Researcher: The target is an EsaB/YukD family protein from unclassified Bacillota, and the binder is a nanobody. Both chains are numbered sequentially from their first residue.
Target sequence: MKACQNVIVTLTIGDEQLDVELPAFLPVAEVNARVLEMLRALYPQVYGSCTAIRLYDQGAPIAESRTLASCGIWDGASLQGRAVLE
Starting nanobody, the first parent sequence: QVQLVESGGGLVQAGGSLRLSCAVSGRTSGIVMMGWFRQAPGKEREFVAGIRLRDGKTYVADSAKGRFTISRDNAKNSVYLQMDSLKPEDTALYYCAAGLIFLGSLMGNERMYDYWGQGTQVTVSS

Modelled complex:
């Protein structure tokens, strides 16, 4: 198992800040889906009806077809998340 | 594309020991944590122990503290659960699981685990 294939980021969503370890070499679409599941587990009353999460780096959306590694995102990066609510 | 195979279960007398193994194969990149869960007949599946692969930090449920130890062997792509001082209450089907994202407060939450084995039976007789 290759632990160095992950990054630790500070993820800001709404007024929450979370230190999360994410896979660096999977498509961001898959990362977004797992971040959504994490939020549903933490805050089911807020995110239970949420259908999607987008991640942002310095105000720019991270393309879902890329990886965090290809975007130059390293340990200690600050990412923002935005939820889609129904 | 990740397969988890548990082994090492069996019948043991109370007070005895067993070591469970979880062999991980397939596309293992991105796995950040491994956990052991168990399910006794008629009960909900519960967290037993977990390990964060980045730093080797371990997490053990209160019911298993001081008795169970989780460890890993990265060269063999394996995770182990050493179970000592076994009690009849430990009788259960034990599952290995792997997760792709890590948040420490959710280590024991089944939703955070993306891949699961079929389980290995542990039976502790009095």
Structures and outcomes alike are computed, not measured: they are in silico predictions that rest on a model's own scoring of the interface. The first candidate combines L53V in CDR2 with F102W and R111L in CDR3. In the parent sequence, L53 packs against the target's M1, F102 pairs backbone to backbone with the target's E21, and R111 forms a salt bridge with the target's E37. What would you expect these substitutions to do to the strength of binding, if anything?

Modeller: Weaken it, and by a wide margin in the predictions, so the parent sequence stays. V53 still reaches M1, and W102 keeps the backbone pairing while also lying against E21. L111, however, has no steady contact with the target. The lost salt bridge to E37 is the likeliest reason, since leucine carries no charge, but the three substitutions are not separated.

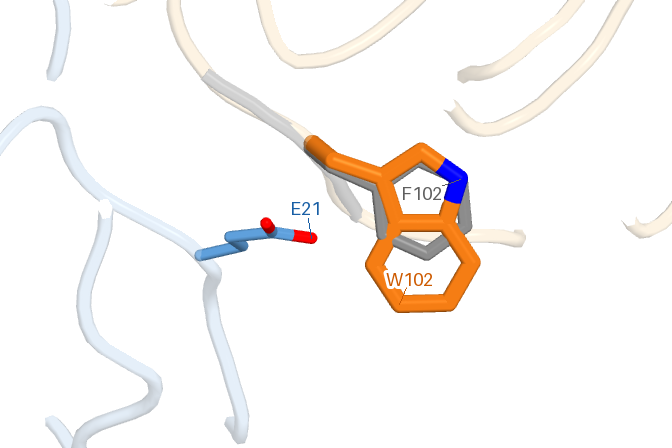
F102W in close-up, with the old side chain gray, the new one orange and the target's E21 blue. In every panel, a dashed line is a polar contact in that particular model; some don't hold up in repeat predictions, and the text doesn't count them.

Researcher: The next candidate carries L53F and R54H in CDR2 and N109L in CDR3. L53 sits on the target's M1. R54 does more: its side chain hydrogen-bonds to the backbone of N6, packs on I8 and E21, and forms salt bridges with E21 and D75, all on the target. N109 only grazes the target's A41. Is this variant an upgrade or a downgrade?

Modeller: A downgrade, predicted to be a large one; the parent sequence is unchanged. The model does not settle on a reliable placement for the variant, so there are no new contacts to read. One plausible reason is R54H: histidine is shorter than arginine and mostly uncharged at neutral pH, a weak partner for two acids.

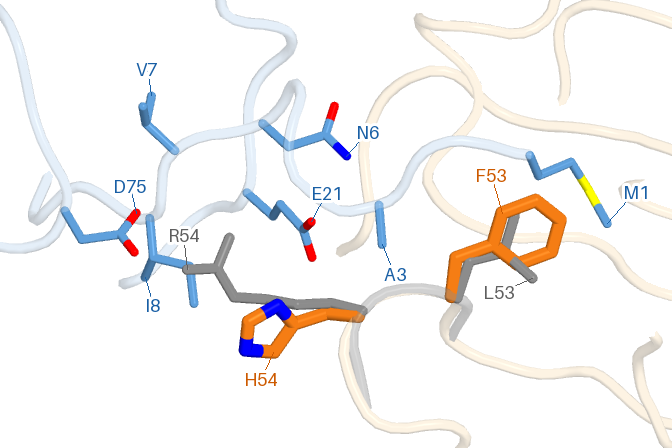
R54H and L53F laid onto the earlier design's pose, near the target's M1, A3, N6, V7, I8, E21 and D75.

Researcher: Now R52K in CDR2 with L103S and L106F in CDR3. R52 forms a salt bridge with the target's E21. L103 packs on the target's M38 and L42, and L106 covers M38, A41 and L42. Would the binder hold onto the target more firmly with these?

Modeller: No, far less firmly, according to the predictions, and the parent sequence stands. Again the variant has no dependable pose. R52K at least preserves the positive charge. L103S may matter more, because serine offers little to the oily M38 and L42, though L106F could be equally to blame.

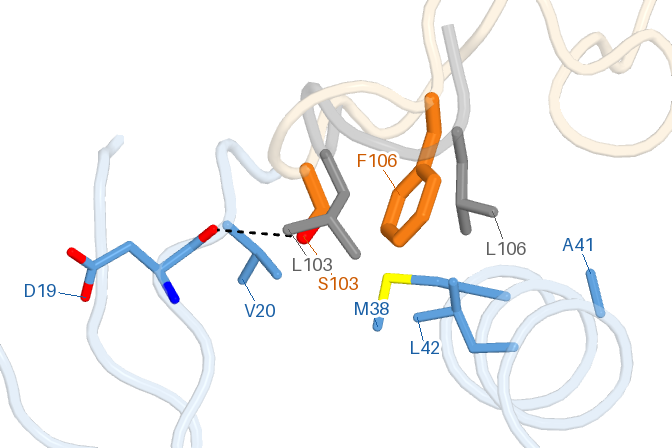
L103S and L106F, with the target's D19, V20, M38, A41 and L42.

Researcher: The next candidate has two substitutions, I31L in CDR1 and I101L in CDR3. I31 just brushes the target's N6, while I101 packs on the target's L22, R34 and V35. True or false: the pair strengthens binding to the target?

Modeller: False; binding is predicted to get much weaker, so neither substitution is carried forward. The model gives no trustworthy pose. Leucine and isoleucine are equally oily and the same size, differing only in where they branch, so the contacts offer no clear explanation.

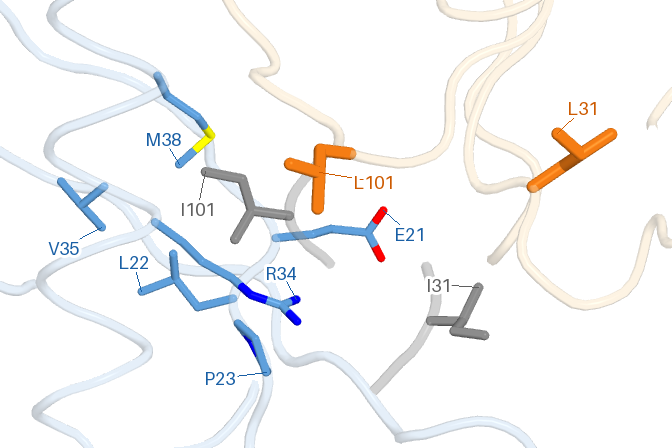
I101L and I31L, with the target's E21, L22, P23, R34, V35 and M38.

Researcher: Next come L53R and R54S in CDR2, with F102Y in CDR3. The parent sequence still has L53 on the target's M1, R54 bound to N6, I8, E21 and D75, and F102 in its backbone pairing with E21. What would you expect here?

Modeller: Much weaker binding, on the computed ranking, with no change of parent sequence. No pose is reliable enough to show what the new residues touch. R54S removes a long, charged side chain facing the target's E21 and D75, and serine cannot replace that charge. The arginine introduced next door at 53 evidently does not make up for it.

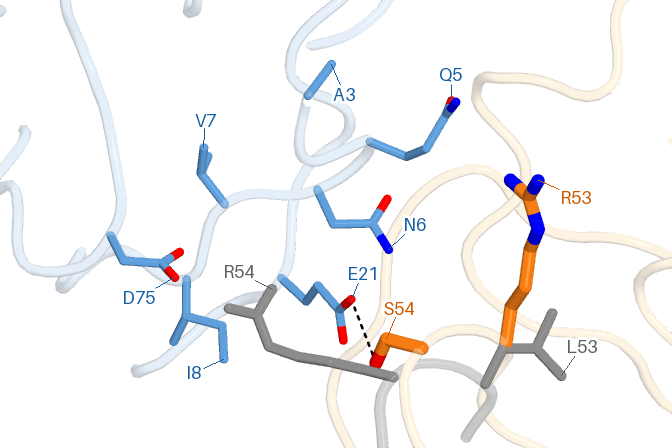
R54S and L53R, with the target's A3, Q5, N6, V7, I8, E21 and D75.

Researcher: This candidate joins R27L in CDR1 to F102P and S105N in CDR3. R27 makes slight contact with the target's L26, and S105 slight contact with L42. F102 contributes its backbone hydrogen bonding with E21. An upgrade or a downgrade?

Modeller: A downgrade, and a severe one as predicted; the parent sequence holds. The model is unsure where this variant sits. F102P is a reasonable suspect, because proline stiffens the chain and limits backbone hydrogen bonding, which is what position 102 supplies. The other two substitutions cannot be ruled out.

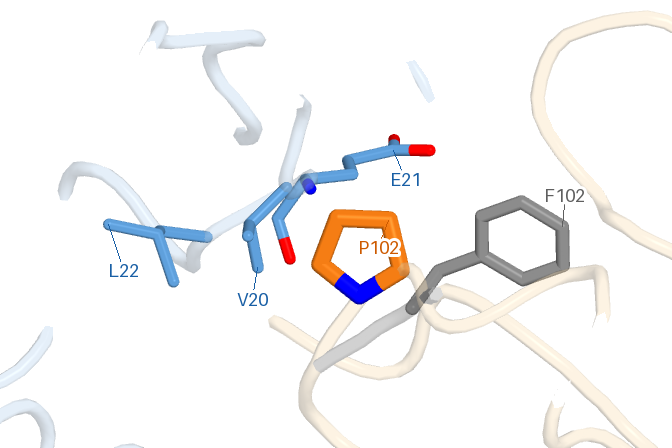
F102P laid onto the earlier design's pose, with the target's V20, E21 and L22.

Researcher: I31L and I101L return, now joined by L103H in CDR3. I31 grazes the target's N6, I101 packs on L22, R34 and V35, and L103 packs on M38 and L42. Had the designers chosen this trio, would the binder hold on more firmly?

Modeller: Yes, more firmly, by prediction. All three substitutions enter the parent sequence, which now has L31, L101 and H103. L101 keeps its old contacts and adds M38, H103 still packs on M38 and L42, and the binder's R27 gains a salt bridge with the target's E30. The same leucine pair without H103 is predicted to do far worse, so histidine makes the difference in this setting. Perhaps its ring suits a site that mixes oily and polar surface, but the contacts hardly explain so large a swing.

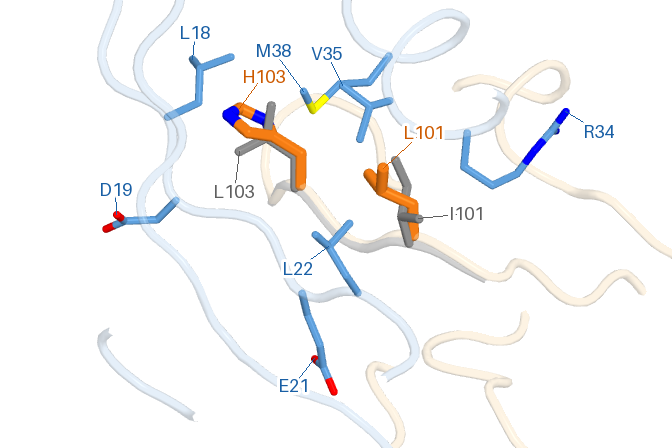
I101L and L103H, with the target's L18, D19, E21, L22, R34, V35 and M38.

Researcher: On that new parent sequence, the next candidate makes F102R and M112K, both in CDR3. F102 pairs through its backbone with the target's E21, and M112 packs on the target's E37 and M38. True or false: this strengthens binding?

Modeller: False; the predictions make it far weaker, and the parent sequence remains as it is. There is no settled pose. Lysine at 112 could in principle attract E37, but its charge is a poor match for the oily M38. That is a tentative reading, since F102R changes at the same time.

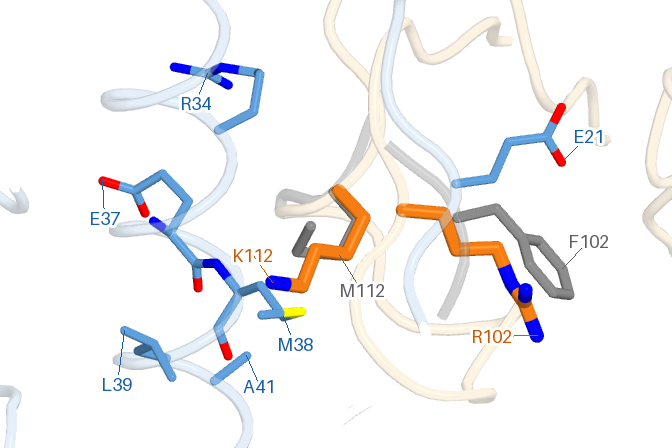
F102R and M112K laid onto the earlier design's pose, with the target's E21, R34, E37, M38, L39 and A41.

Researcher: A single substitution next: V32S in CDR1. V32 packs on two target residues, N6 and E21. What do you expect it to do to binding strength?

Modeller: Strengthen it, according to the model, so S32 joins the parent sequence. S32 still packs on E21 but no longer on N6. The backbone of the binder's G30 now hydrogen-bonds to N6 instead, while the salt bridge between R27 and the target's E30 disappears. The likely reason is polarity: a small hydroxyl-bearing side chain suits polar N6 and charged E21 better than an oily valine does. As the only change, V32S earns the predicted gain by itself.

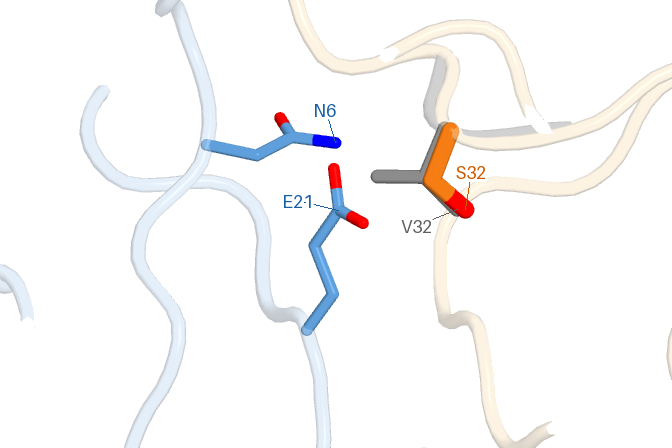
V32S, with the target's N6 and E21.

Researcher: Two phenylalanines come next, L106F and N109F, both in CDR3. L106 packs on the target's M38, A41 and L42, and N109 merely touches A41. Is the variant an upgrade or a downgrade?

Modeller: A downgrade, by a large predicted margin, and the parent sequence is kept. F106 retains M38 and L42 but loses A41, which F109 now covers. F102 and R111 gain packing on E21 and A41 respectively. Against that, L31 loses its backbone hydrogen bond to N6, L100 its packing on L26, and L101 its packing on V20. Two bulky rings probably disturb the neighboring contacts, though which ring matters more is unknown.

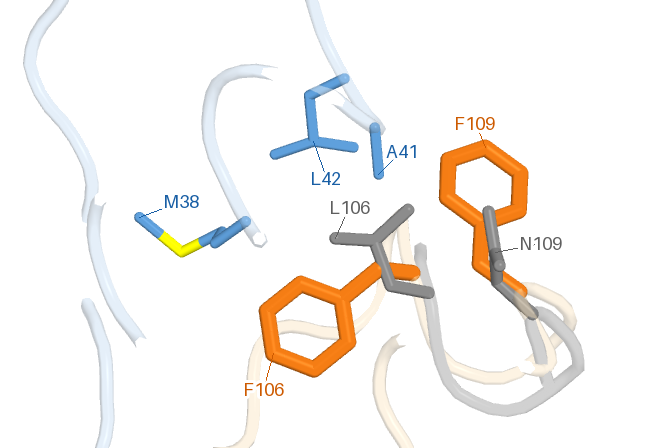
L106F and N109F, with the target's M38, A41 and L42.

Researcher: Then L53V in CDR2 with L100K and F102Y in CDR3. L53 is the residue near the target's M1, L100 packs on the target's L26, and F102 has its backbone pairing with E21. Would this hold the target more firmly?

Modeller: No, much less firmly, as modelled; nothing is carried forward. The pose is too uncertain to interpret. L100K puts a charged side chain where an oily one meets L26, which is a plausible cause, but three positions change together.

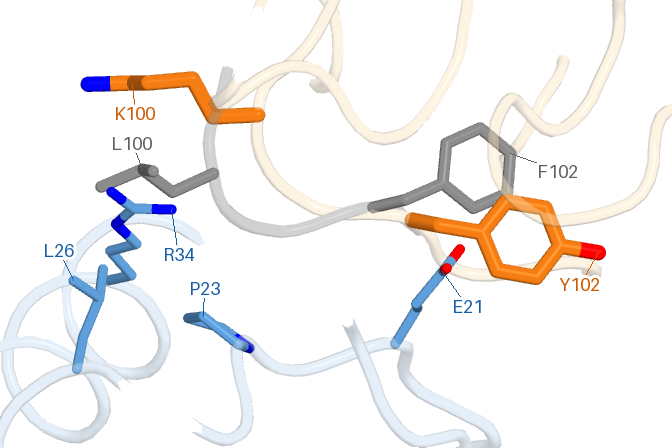
L100K and F102Y, with the target's E21, P23, L26 and R34.

Researcher: The next candidate has L100V, L101A and S105I, all in CDR3. L100 packs on the target's L26, L101 on V20, L22, R34, V35 and M38, and S105 only skims L42. True or false: binding improves?

Modeller: False; it is expected to get far weaker, and the parent sequence stays. No convincing pose emerges. L101A is the natural suspect, because alanine is too small to fill the space leucine occupies among five target residues. The candidate does not isolate it, however.

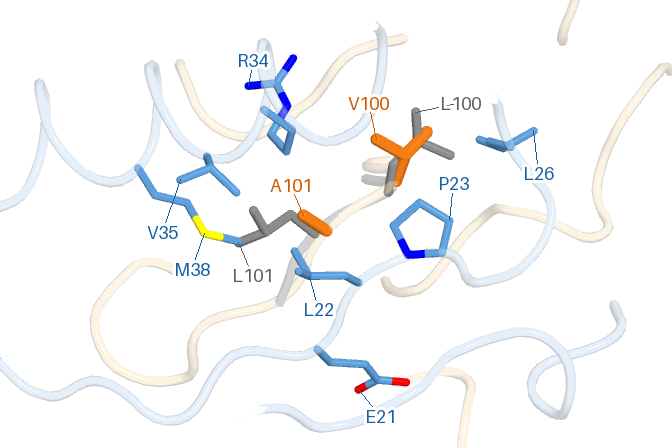
L101A and L100V, with the target's E21, L22, P23, L26, R34, V35 and M38.

Researcher: Another single substitution, L106E in CDR3. L106 rests on the target's M38, A41 and L42. What effect would you expect?

Modeller: A large loss of binding strength, by prediction, so L106 remains in the parent sequence. The model finds no firm placement for the variant. Here the effect belongs to one position, and the chemistry is simple: a negatively charged side chain is a poor replacement for an oily one facing methionine, alanine and leucine.

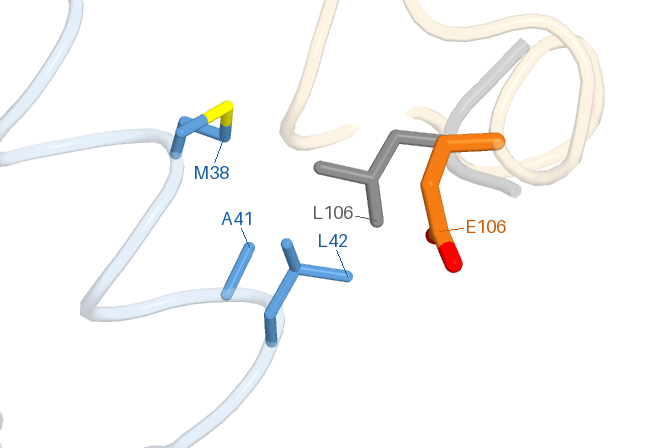
L106E, with the target's M38, A41 and L42.

Researcher: Now two lysines, M33K in CDR1 and G104K in CDR3. Neither M33 nor G104 has a steady contact with the target. Upgrade, downgrade or sideways move?

Modeller: An upgrade, on the predicted ranking, and both lysines enter the parent sequence. Neither K33 nor K104 gains a steady contact, and D114 even loses its packing on the target's R34. Direct contacts therefore do not explain the gain. The target has more acidic than basic residues, so added positive charge may help at a distance, but that is only an inference, and the lysines are not tested separately.

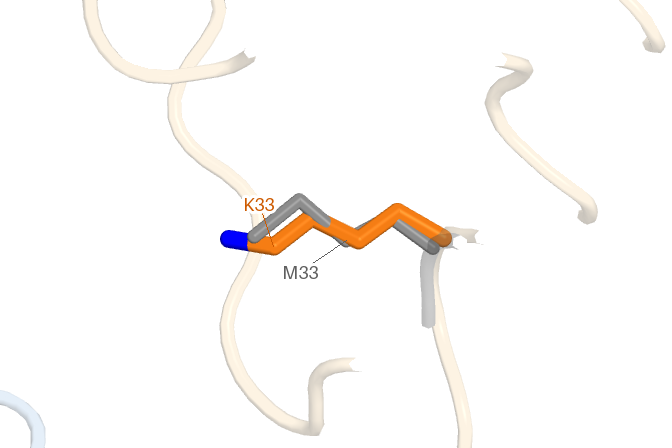
M33K; no target residue lies close enough to be drawn.

Researcher: Next, N109S alone, in CDR3. N109 lightly touches the target's A41. Would the binder hold on more firmly with serine there?

Modeller: No, about as firmly as before, according to the model, so the parent sequence keeps N109. S109 touches A41 just as lightly. Elsewhere, M34 now packs on the target's M1, and N74 hydrogen-bonds to the backbone of M1, yet the ranking hardly moves. Swapping one small polar residue for another at the fringe of the interface probably changes little.

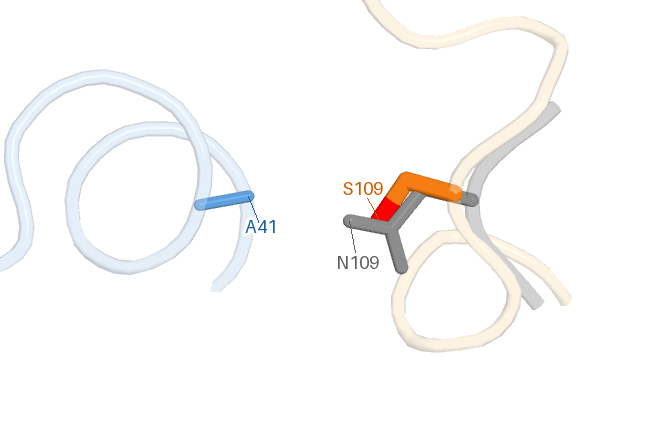
N109S, with the target's A41.

Researcher: This candidate pairs L100F with L106W in CDR3. L100 packs on the target's L26 and R34, and L106 on M38, A41 and L42. True or false: it strengthens binding?

Modeller: False; binding is predicted to be far weaker, and the parent sequence is unchanged. F100 keeps both of its partners. W106 reaches V20, M38 and L42 but gives up A41. F102 gains packing on E21 and R111 on A41, while S29 loses Q5, L31 loses its backbone hydrogen bond to N6, and R54 loses its salt bridge with E21. Tryptophan's bulk may be what disturbs the rest, though L100F shares the suspicion.

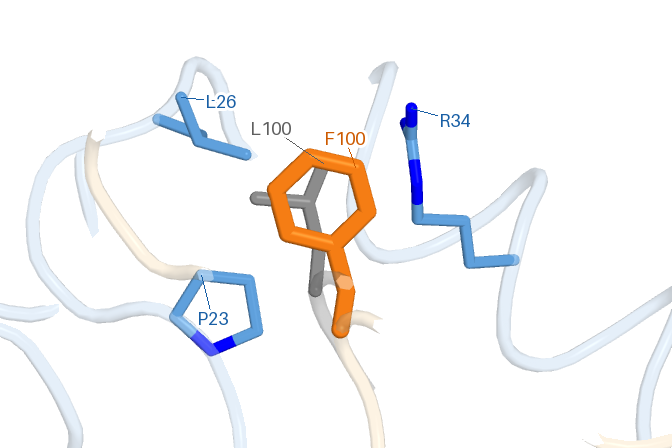
L100F, with the target's P23, L26 and R34.

Researcher: Next are S32R in CDR1 and L101F and N109S in CDR3. S32 packs on the target's E21, L101 on V20, L22, R34, V35 and M38, and N109 barely meets A41. What would you expect?

Modeller: Much weaker binding, in the model's view, and no new parent sequence. The pose is unreliable. N109S alone is predicted to be neutral, so suspicion falls on the other two. Arginine's charge might seem welcome beside E21, so the larger size of both new side chains is the more likely problem.

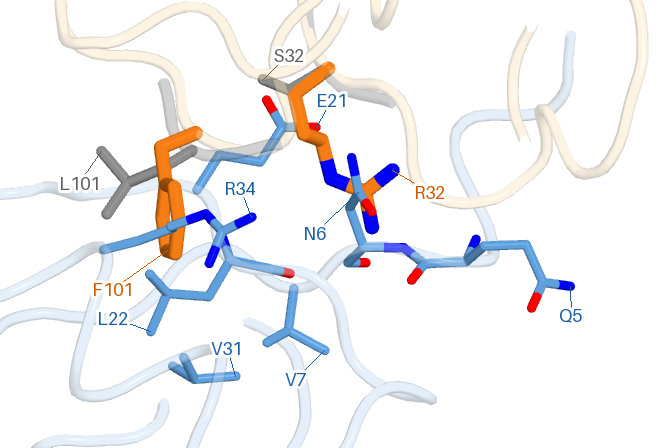
L101F and S32R laid onto the earlier design's pose, with the target's Q5, N6, V7, E21, L22, V31 and R34.

Researcher: And G30R in CDR1 with L101F and F102V in CDR3? The backbone of G30 hydrogen-bonds to the target's N6, L101 packs on V20, L22, R34, V35 and M38, and F102 pairs by backbone with E21. Is this an upgrade or a downgrade?

Modeller: A downgrade, and again a large one by prediction, so the parent sequence stands. R30 keeps the backbone bond to N6 and adds packing on F25. V102 keeps its pairing and packs on E21. F101 holds L22 and R34 and picks up P23 and V31, but loses V20, V35 and M38. S32, L100 and H103 gain contacts with N6, F25 and V20, while S29 loses Q5, L31 loses N6, and R52 loses its salt bridge with E21. Phenylalanine's larger, rigid ring probably fits the leucine's place poorly, though the other substitutions may contribute.

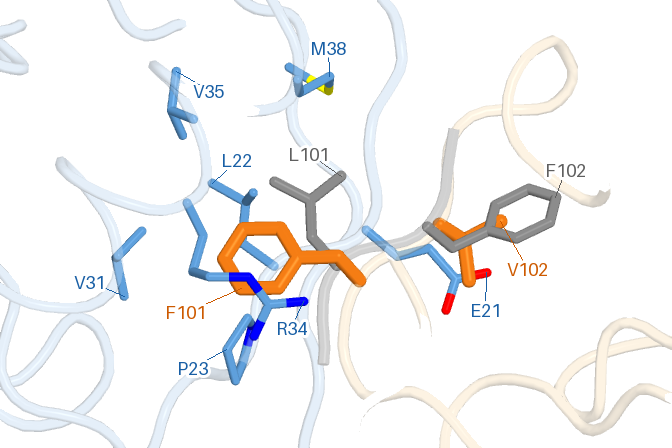
L101F and F102V, with the target's E21, L22, P23, V31, R34, V35 and M38.

Researcher: Which sequence is the overall best, then?

Modeller: The parent sequence with I31L, V32S, M33K, I101L, L103H and G104K, predicted to bind far better than the starting nanobody.
Final nanobody: QVQLVESGGGLVQAGGSLRLSCAVSGRTSGLSKMGWFRQAPGKEREFVAGIRLRDGKTYVADSAKGRFTISRDNAKNSVYLQMDSLKPEDTALYYCAAGLLFHKSLMGNERMYDYWGQGTQVTVSS

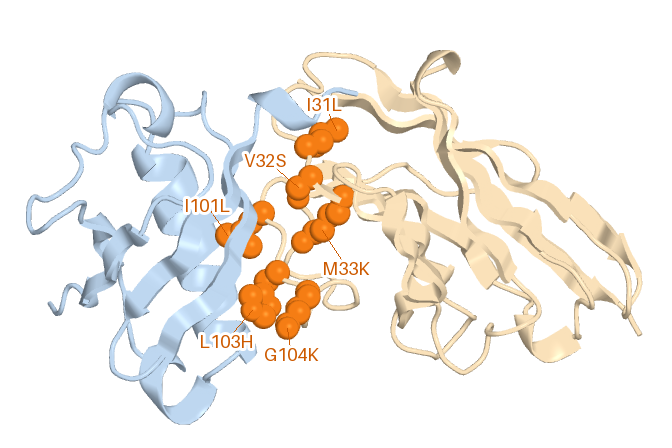
The whole final complex, with the target pale blue, the binder pale orange, and the side chains that differ from the start as orange spheres.

Researcher: What does this target want from a binder?

Modeller: The predictions favor an oily CDR3 patch set among charged and polar contacts. L106 is the clearest case: it faces M38, A41 and L42, glutamate alone is strongly disfavored there, and phenylalanine and tryptophan appear only in losing combinations. Leucine also looks best at 101, between L22, V35 and M38, where alanine and phenylalanine both fare badly in company. H103 is favored beside M38 and L42, at least alongside L31 and L101.

Around E21, the model favors arginines at 52 and 54, with R54 also reaching D75 and N6. Every candidate that changes either one ranks far worse, though never in isolation. Position 32 wants something small and polar, and serine has the cleanest support. Position 102 works through its backbone, and all five replacements tried there sit in losing combinations, so leaving it alone is the cautious choice. D114 offers a negative charge to R34.

Lysines at 33 and 104 are favored as a pair, for reasons the contacts do not show. Position 109 tolerates serine. What to avoid, then, is acid on the oily patch, extra bulk at 101 and 106, and loss of the arginines facing E21 and D75. Whether any of these nanobodies really binds remains unknown.